# Side-chain swaps in a nanobody against ferredoxin:thioredoxin reductase

Target, ferredoxin:thioredoxin reductase from Alkalispirochaeta: MKKRSLEETRRFIEQAARHYGWVPVQDQEFHDQIARGLTENVNRYGYYLCPCRDGEGLRQEDRDIICPCRYAAPDIDDHGQCFCGLFLSPGKAREGSPVSQIPERRPQNY

Starting binder, a nanobody (VHH) of 113 residues: EVQLVESGGGVVQPGGSLRLSCVASRITVSTRFMAWYRQTPGNQRDWLATITPSGITIYADSVKGRFTVSRDNAKNTVYLQMNSLRPEDTALYYCRDFFYGYWGQGTLVTVSS

Predicted structure:
């Protein structure tokens, strides 16, 4: 599989945001940090594993935390941002308020 | 209030090594994007390296292969190991927490003969 570039990851982020009606975080340095983490993960694991969570490194076990993660939509509805802070609601983007740490929505299994 | 305190700077000869520390209070470094920057007088701060919450390390091209970022979660501390130092590495080095934009006060590294 070809190695993915940082620019391909940026395009992926923009396309995902457009598809769901979200806005990528506007702090360019923070955006770049998440994008670089995603790029490293896709080249290591073959999928855009969330850089903010520990994954198992197996696609089947990591499905819920492949970016955009399963929890992004409800987190954006509740907090204006996803857990990593990569995607914002349009309202939060307009306010320009900084991303913050939000509660983890991912269930912990027994 | 959040504090980031850098230490470990000093004077070192070209080719030498130095290990910088960033001790954090009131945040947990293992849950944050923690980064190292450096600044020379009259210039913007340059990003060098980041360690993500999951432990992924990311480097600027100018330092890749020479610098290593790491952390010790028990000490709530982030490290920057700098090897093969060059005079152009002379700068004030800063630690940063990206979520809230906190910066430390910096630690000076001077690389000279």
């Amino acid at each position: 599989m070809k190695k993915r570039s940082l620019e391909e990851t940026r395009r992926f982020i923009e396309q995902a945001a457009r598809h769901y009606g979200w806005v990528p975080v506007q702090d360019q340095e923070f955006h770049d940090q998440i994008a670089r983490g995603l790029t490293e993960n896709v080249n290591r694991y073959g999928y855009y594993l969330c850089p903010c969570r520990d994954g198992e490194g197996l696609r089947q076990e990591d499905r819920d935390i492949i970016c955009p993660c399963r929890y992004a939509a409800p987190d954006i509805d509740d907090h204006g941002q996803c857990f990593c802070g990569l995607f914002l609601s349009p309202g939060k983007a307009r306010e320009g308020s900084p991303v913050s740490q939000i509660p983890e929505r991912r269930p912990q299994n027994y | 209030e959040v504090q980031l305190v850098e230490s470990g700077g000093g004077v070192v000869q070209p080719g030498g090594s130095l290990r910088l520390s960033c001790v954090a209070s009131r945040i947990t470094v293992s849950t944050r994007f923690m980064a190292w920057y450096r600044q020379t007088p009259g210039n913007q701060r340059d990003w060098l390296a980041t360690i993500t919450p999951s432990g992924i390390t990311i480097y600027a091209d100018s330092v890749k292969g020479r610098f290593t970022v790491s952390r010790d979660n028990a000490k709530n501390t982030v490290y920057l190991q700098m090897n093969s130092l060059r005079p152009e590495d002379t700068a004030l080095y800063y630690c940063r927490d990206f979520f809230y934009g906190y910066w430390g006060q910096g630690t000076l590294v001077t690389v000279s003969s």

The site on the target comprised a helical stretch (E29, F30, Q33, I34, R36, G37, E40 and N41) and loop residues (P51 to D54, C84, and V99 to Q101). Numbering runs sequentially along each chain and follows no antibody scheme. Every structure and binding effect described here was predicted by computation, and none was measured. The starting nanobody could not be placed on the target with confidence.

## 1. T to N at position 31 and I to Q at position 56

The predicted effect of these swaps on binding, judged against the starting design, was a reduction. They put amide side chains into CDR1 and CDR2, the second replacing a hydrophobic one. Neither design had a reliable pose, and the loss could not be assigned to either swap.

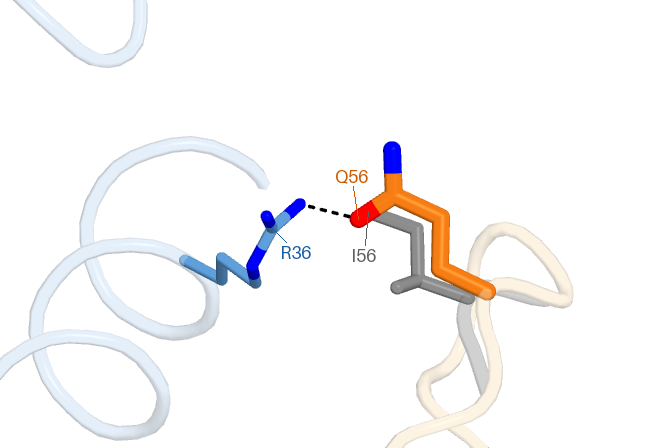
I to Q at position 56 near target R36, with the old binder laid onto the new pose, the old side chain gray, the new one orange and the target blue. The close-ups each come from a single predicted structure, whose polar contacts are dashed; the discussion ignores those that don't recur across predictions.

## 2. T to A at position 50

This mutant was predicted to bind less tightly than the starting design. Alanine removed a hydroxyl and a methyl group from this CDR2 position, but with the placement uncertain, no lost contact could be identified.

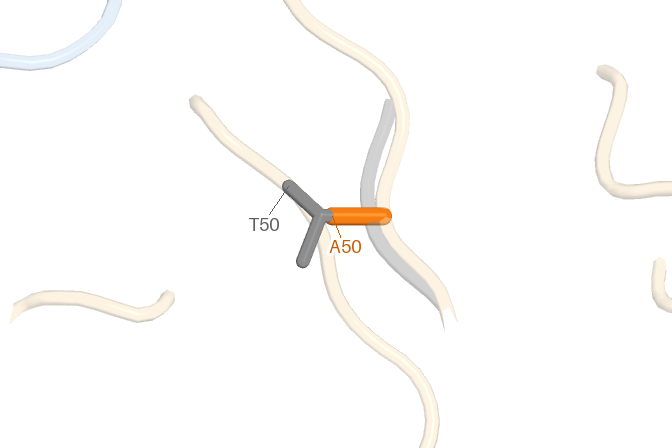
T to A at position 50, with the old binder laid onto the new pose and no target residue near enough to draw.

## 3. T to I at position 50 and F to V at position 99

Carrying these swaps, the binder underperformed the starting design in modelled binding. CDR2 lost a hydroxyl and CDR3 an aromatic ring. There was still no dependable pose to show whether one or both mattered.

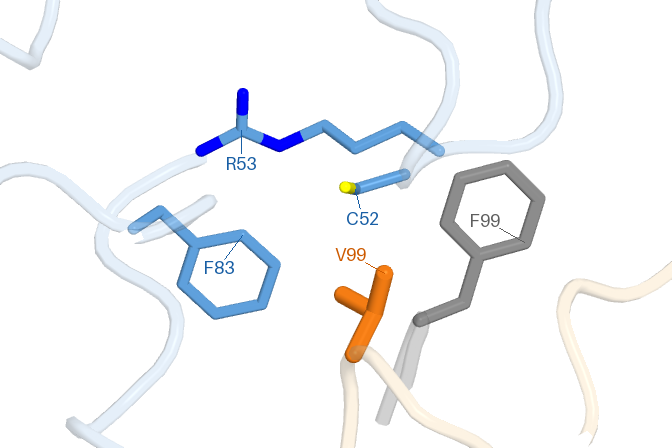
F to V at position 99 with target C52, R53 and F83, the old binder laid onto the new pose.

## 4. F to L at position 33 and T to H at position 50

The mutant was compared with the starting design, and its predicted binding was worse. An aromatic side chain in CDR1 became aliphatic, while CDR2 took on a bulkier polar ring. The pose remained too uncertain to explain the result.

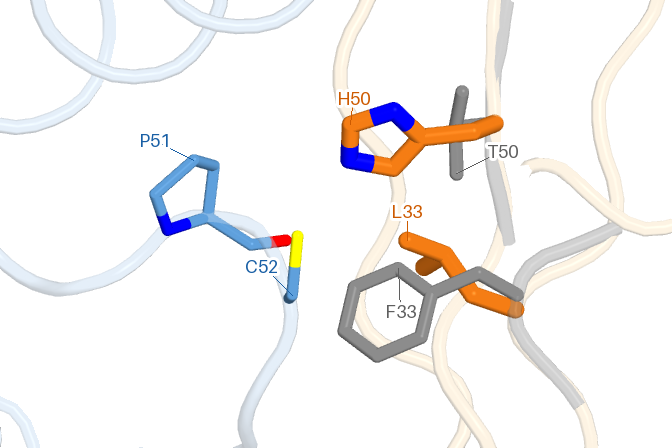
F to L at position 33 and T to H at position 50 with target P51 and C52, the old binder laid onto the new pose.

## 5. I to P at position 56

The computed effect of this swap was weaker binding, so the starting design remained the best so far. Proline restricts the backbone and may have distorted CDR2, though no trustworthy contacts were available to support that idea.

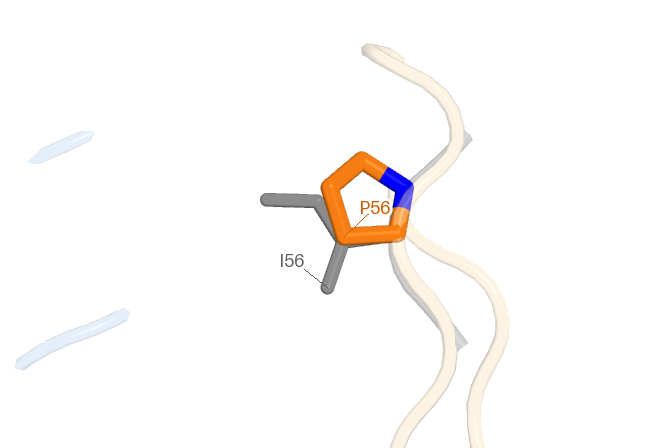
I to P at position 56, with the old binder laid onto the new pose and no target residue within drawing distance.

## 6. R to D at position 32

This mutant was predicted to bind far more tightly than the starting design, and it became the best design so far. Reversing the charge in CDR1 gave a pose whose contacts could be read. Binder D32 itself only grazed target Q101, too little to explain so large a gain. Removing a long, positive side chain may instead have helped the surrounding loops settle against the target.

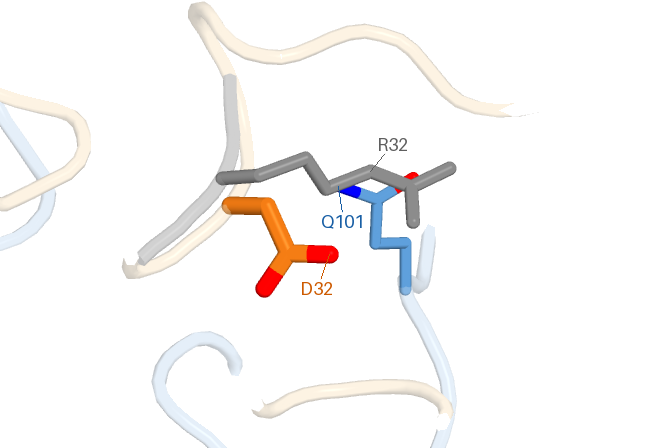
R to D at position 32 beside target Q101.

## 7. T to E at position 50

With this swap, the binder fell far below the best design so far in predicted binding. Binder T50 had rested against target Q33 and hydrogen-bonded to it. The mutant adopted a different pose, in which its E50 formed a salt bridge with target R94. A longer, charged side chain probably fitted poorly against the helix, and the new ion pair did not appear to compensate.

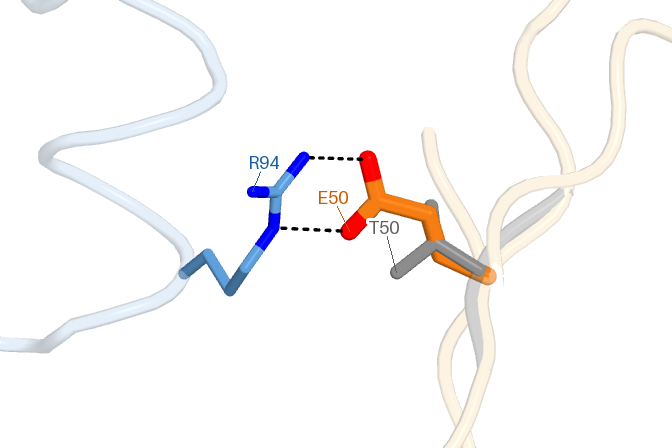
T to E at position 50 with target R94, the old binder laid onto the new pose.

## 8. T to V at position 31 and T to A at position 50

Set against the best design so far, this mutant's computed binding was far worse. Binder V31 kept a backbone hydrogen bond to target Q101 but lost the side-chain one, while binder A50 lost the hydrogen bond to target Q33 and scarcely reached it. The bond from binder W47 to target Q33 also disappeared, as did the packing of binder Y100 against target Q101. Removing both hydroxyls seemed to loosen two parts of the interface, though each swap's share was unknown.

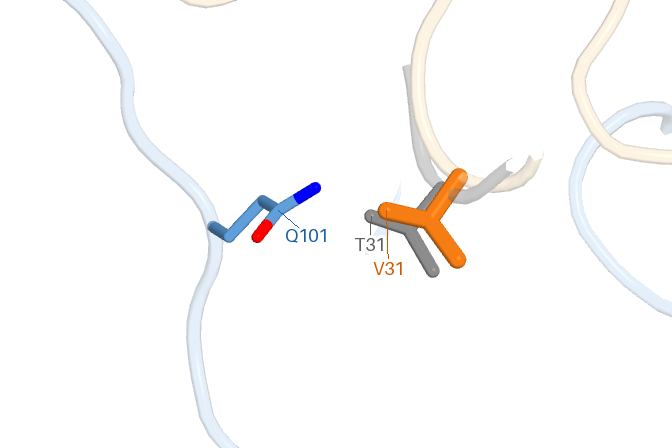
T to V at position 31 beside target Q101.

## 9. R to H at position 96

The predicted effect of this swap, judged against the best design so far, was neutral, and it was not kept. Binder R96, in CDR3, had formed a salt bridge with target D27, whereas histidine made no lasting contact. Meanwhile, binder I58 gained packing against target Q33. The salt bridge was apparently dispensable, or else offset by that packing.

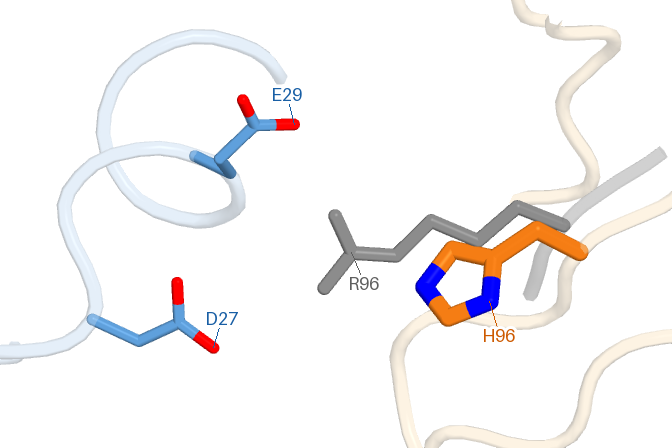
R to H at position 96 with target D27 and E29.

## 10. R to Y at position 96

This mutant was expected to bind far less tightly than the best design so far. The arginine that had paired with target D27 was gone, and the binder could no longer be placed reliably. Since histidine had given up the same bridge without penalty, the likelier problem was accommodating tyrosine's larger ring.

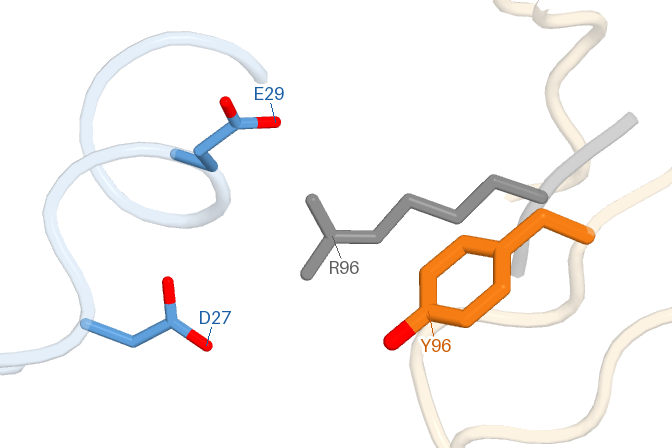
R to Y at position 96 with target D27 and E29.

## 11. T to R at position 31 and S to G at position 54

The binder carrying these swaps outperformed the best design so far in modelled binding, and both were carried forward alongside D32. Binder R31 held target Q101 through a backbone hydrogen bond alone. In CDR2, G54 kept the backbone-to-backbone bond with target P51, but gave up serine's additional bond to that residue and its packing against target C52 and R53.

Elsewhere, binder I56, I58 and F99 gained packing against target N41, Q33 and V99, respectively. Binder W47 lost its hydrogen bond to target Q33, and binder R96 its bridge to target D27. The added packing may have outweighed these losses, but neither swap could be credited alone.

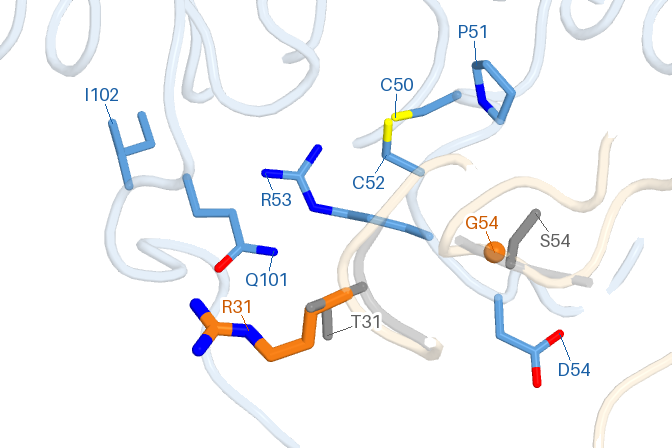
S to G at position 54 and T to R at position 31 with target C50 to D54, Q101 and I102.

## 12. I to D at position 56

Compared with the best design so far, this mutant's predicted binding was worse. Binder I56 had lain against target E40, N41 and P51. Aspartate instead made a hydrogen bond to target N41 and a salt bridge with target R44, and binder I58 lost its packing against target Q33. The polar contacts probably could not repay the lost hydrophobic contact and the cost of placing a negative charge near target E40.

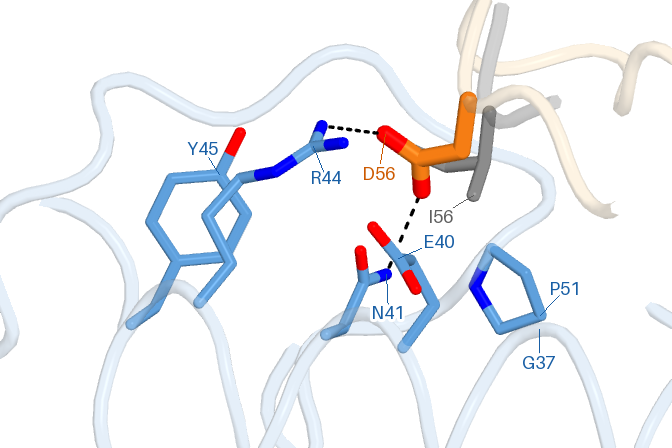
I to D at position 56 among target G37, E40, N41, R44, Y45 and P51.

## 13. I to L at position 58

The computed effect on binding was neutral, and the best design so far stayed unchanged. In CDR2, I58 had contacted target Q33 and R36, while leucine contacted R36 and G37. Binder Y100 also lost its hydrogen bond to target Q101. This stretch of helix seemed to accept either hydrophobic shape.

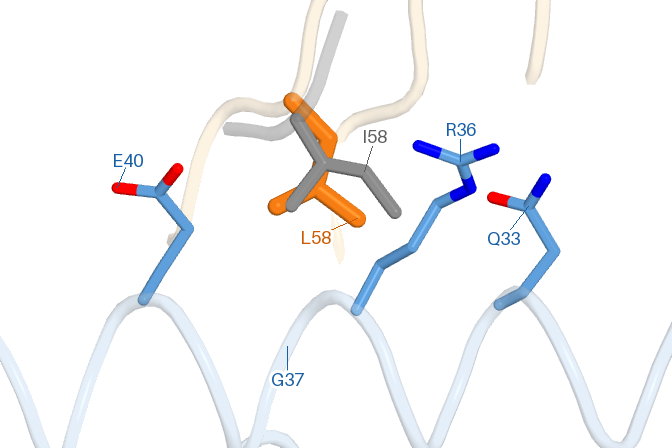
I to L at position 58 with target Q33, R36, G37 and E40.

## 14. I to V at position 56

This mutant was predicted to bind more tightly than the best design so far, and the swap was kept. Valine, one carbon smaller, stayed against target E40 and P51 but no longer packed against N41. No new contact explained the gain. A shorter side chain that was still branched and hydrophobic may simply have fitted more easily between the target's helix and loop.

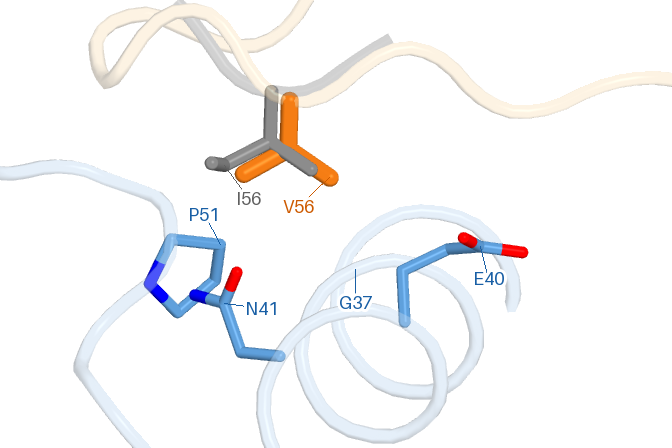
I to V at position 56 with target G37, E40, N41 and P51.

## 15. R to H at position 96 and F to L at position 98

With these CDR3 swaps, the binder trailed the best design so far in predicted binding. Binder R96 had by then formed a salt bridge with target E29, and histidine again found no steady partner. Binder L98 kept phenylalanine's packing against target F30 and Q33 but not E29, and binder F33 lost its packing against target Q33. Histidine's earlier neutrality cast suspicion on the leucine, but arginine had since changed partners, so either swap could have contributed.

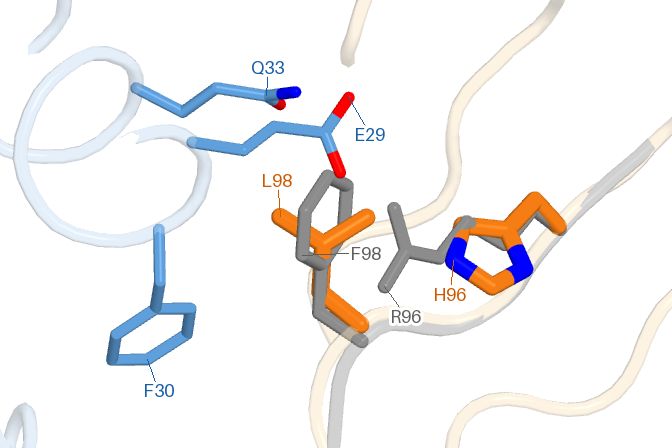
F to L at position 98 and R to H at position 96 with target E29, F30 and Q33.

## 16. T to W at position 52

Judged against the best design so far, this mutant's modelled binding was far worse. Binder T52, in CDR2, had sat against target P51 and hydrogen-bonded to its backbone. Tryptophan lost that bond while spreading over target Q33, I34, G37, P51 and C52.

Binder I58 and F99 gained packing against target E40 and C84, respectively. However, binder F33 lost its packing against target I34 and C52, and binder V56 against target P51. The large ring probably crowded its neighbours out of more useful contacts.

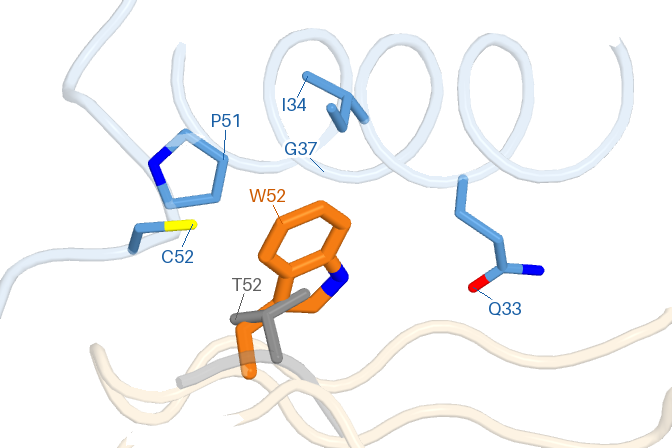
T to W at position 52 among target Q33, I34, G37, P51 and C52.

## The final design

The best design overall was mutant 14, predicted to bind far better than the start. It carried T to R at position 31, R to D at position 32, S to G at position 54 and I to V at position 56.

Final sequence: EVQLVESGGGVVQPGGSLRLSCVASRITVSRDFMAWYRQTPGNQRDWLATITPGGVTIYADSVKGRFTVSRDNAKNTVYLQMNSLRPEDTALYYCRDFFYGYWGQGTLVTVSS

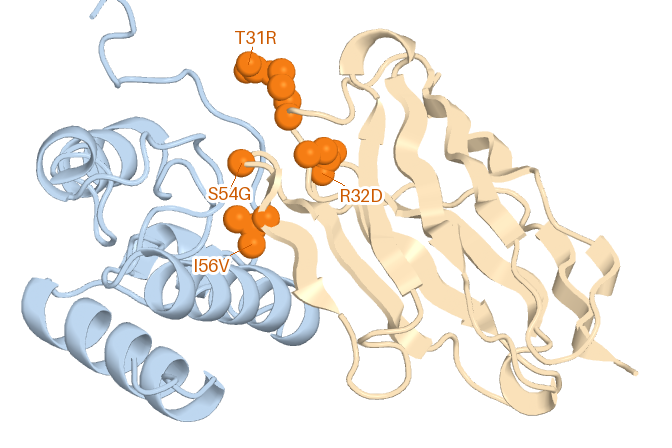
The whole final complex, with the target pale blue, the binder pale orange and the side chains that differ from the start as orange spheres.

## What this target wants from a binder

The predictions favored aromatic and aliphatic side chains covering the target helix around Q33. Binder F33, W47, I58 and F98 all lay against that residue, and binder T50 hydrogen-bonded to it. Binder Y37 and R96 engaged target E29 through a hydrogen bond and a salt bridge, respectively. The target loop from V99 to Q101 was met by the rings of binder F99 and Y100 and a backbone hydrogen bond from binder R31. Nearby, aspartate was strongly favored over arginine at binder position 32, despite little direct contact.

Around target P51 and C52, the predictions favored a compact CDR2: threonine at 52 and glycine at 54 bonding to the target backbone, with proline at 53 and a small hydrophobic valine at 56 providing packing. Isoleucine and leucine served about equally at 58. Binder R31 and G54 were tested only together, while Y37, W47, P53 and Y100 were never varied, so their roles rested on modelled contacts alone.

The predictions argued against replacing binder T50, putting tryptophan at 52 or tyrosine at 96, and placing aspartate or proline at 56. Every mutant that lost a phenylalanine at 33, 98 or 99 also fared worse, though each carried a second swap. Overall, they favored keeping close packing and the hydrogen bonds of binder T50 and T52 over trading them for extra bulk or a new salt bridge.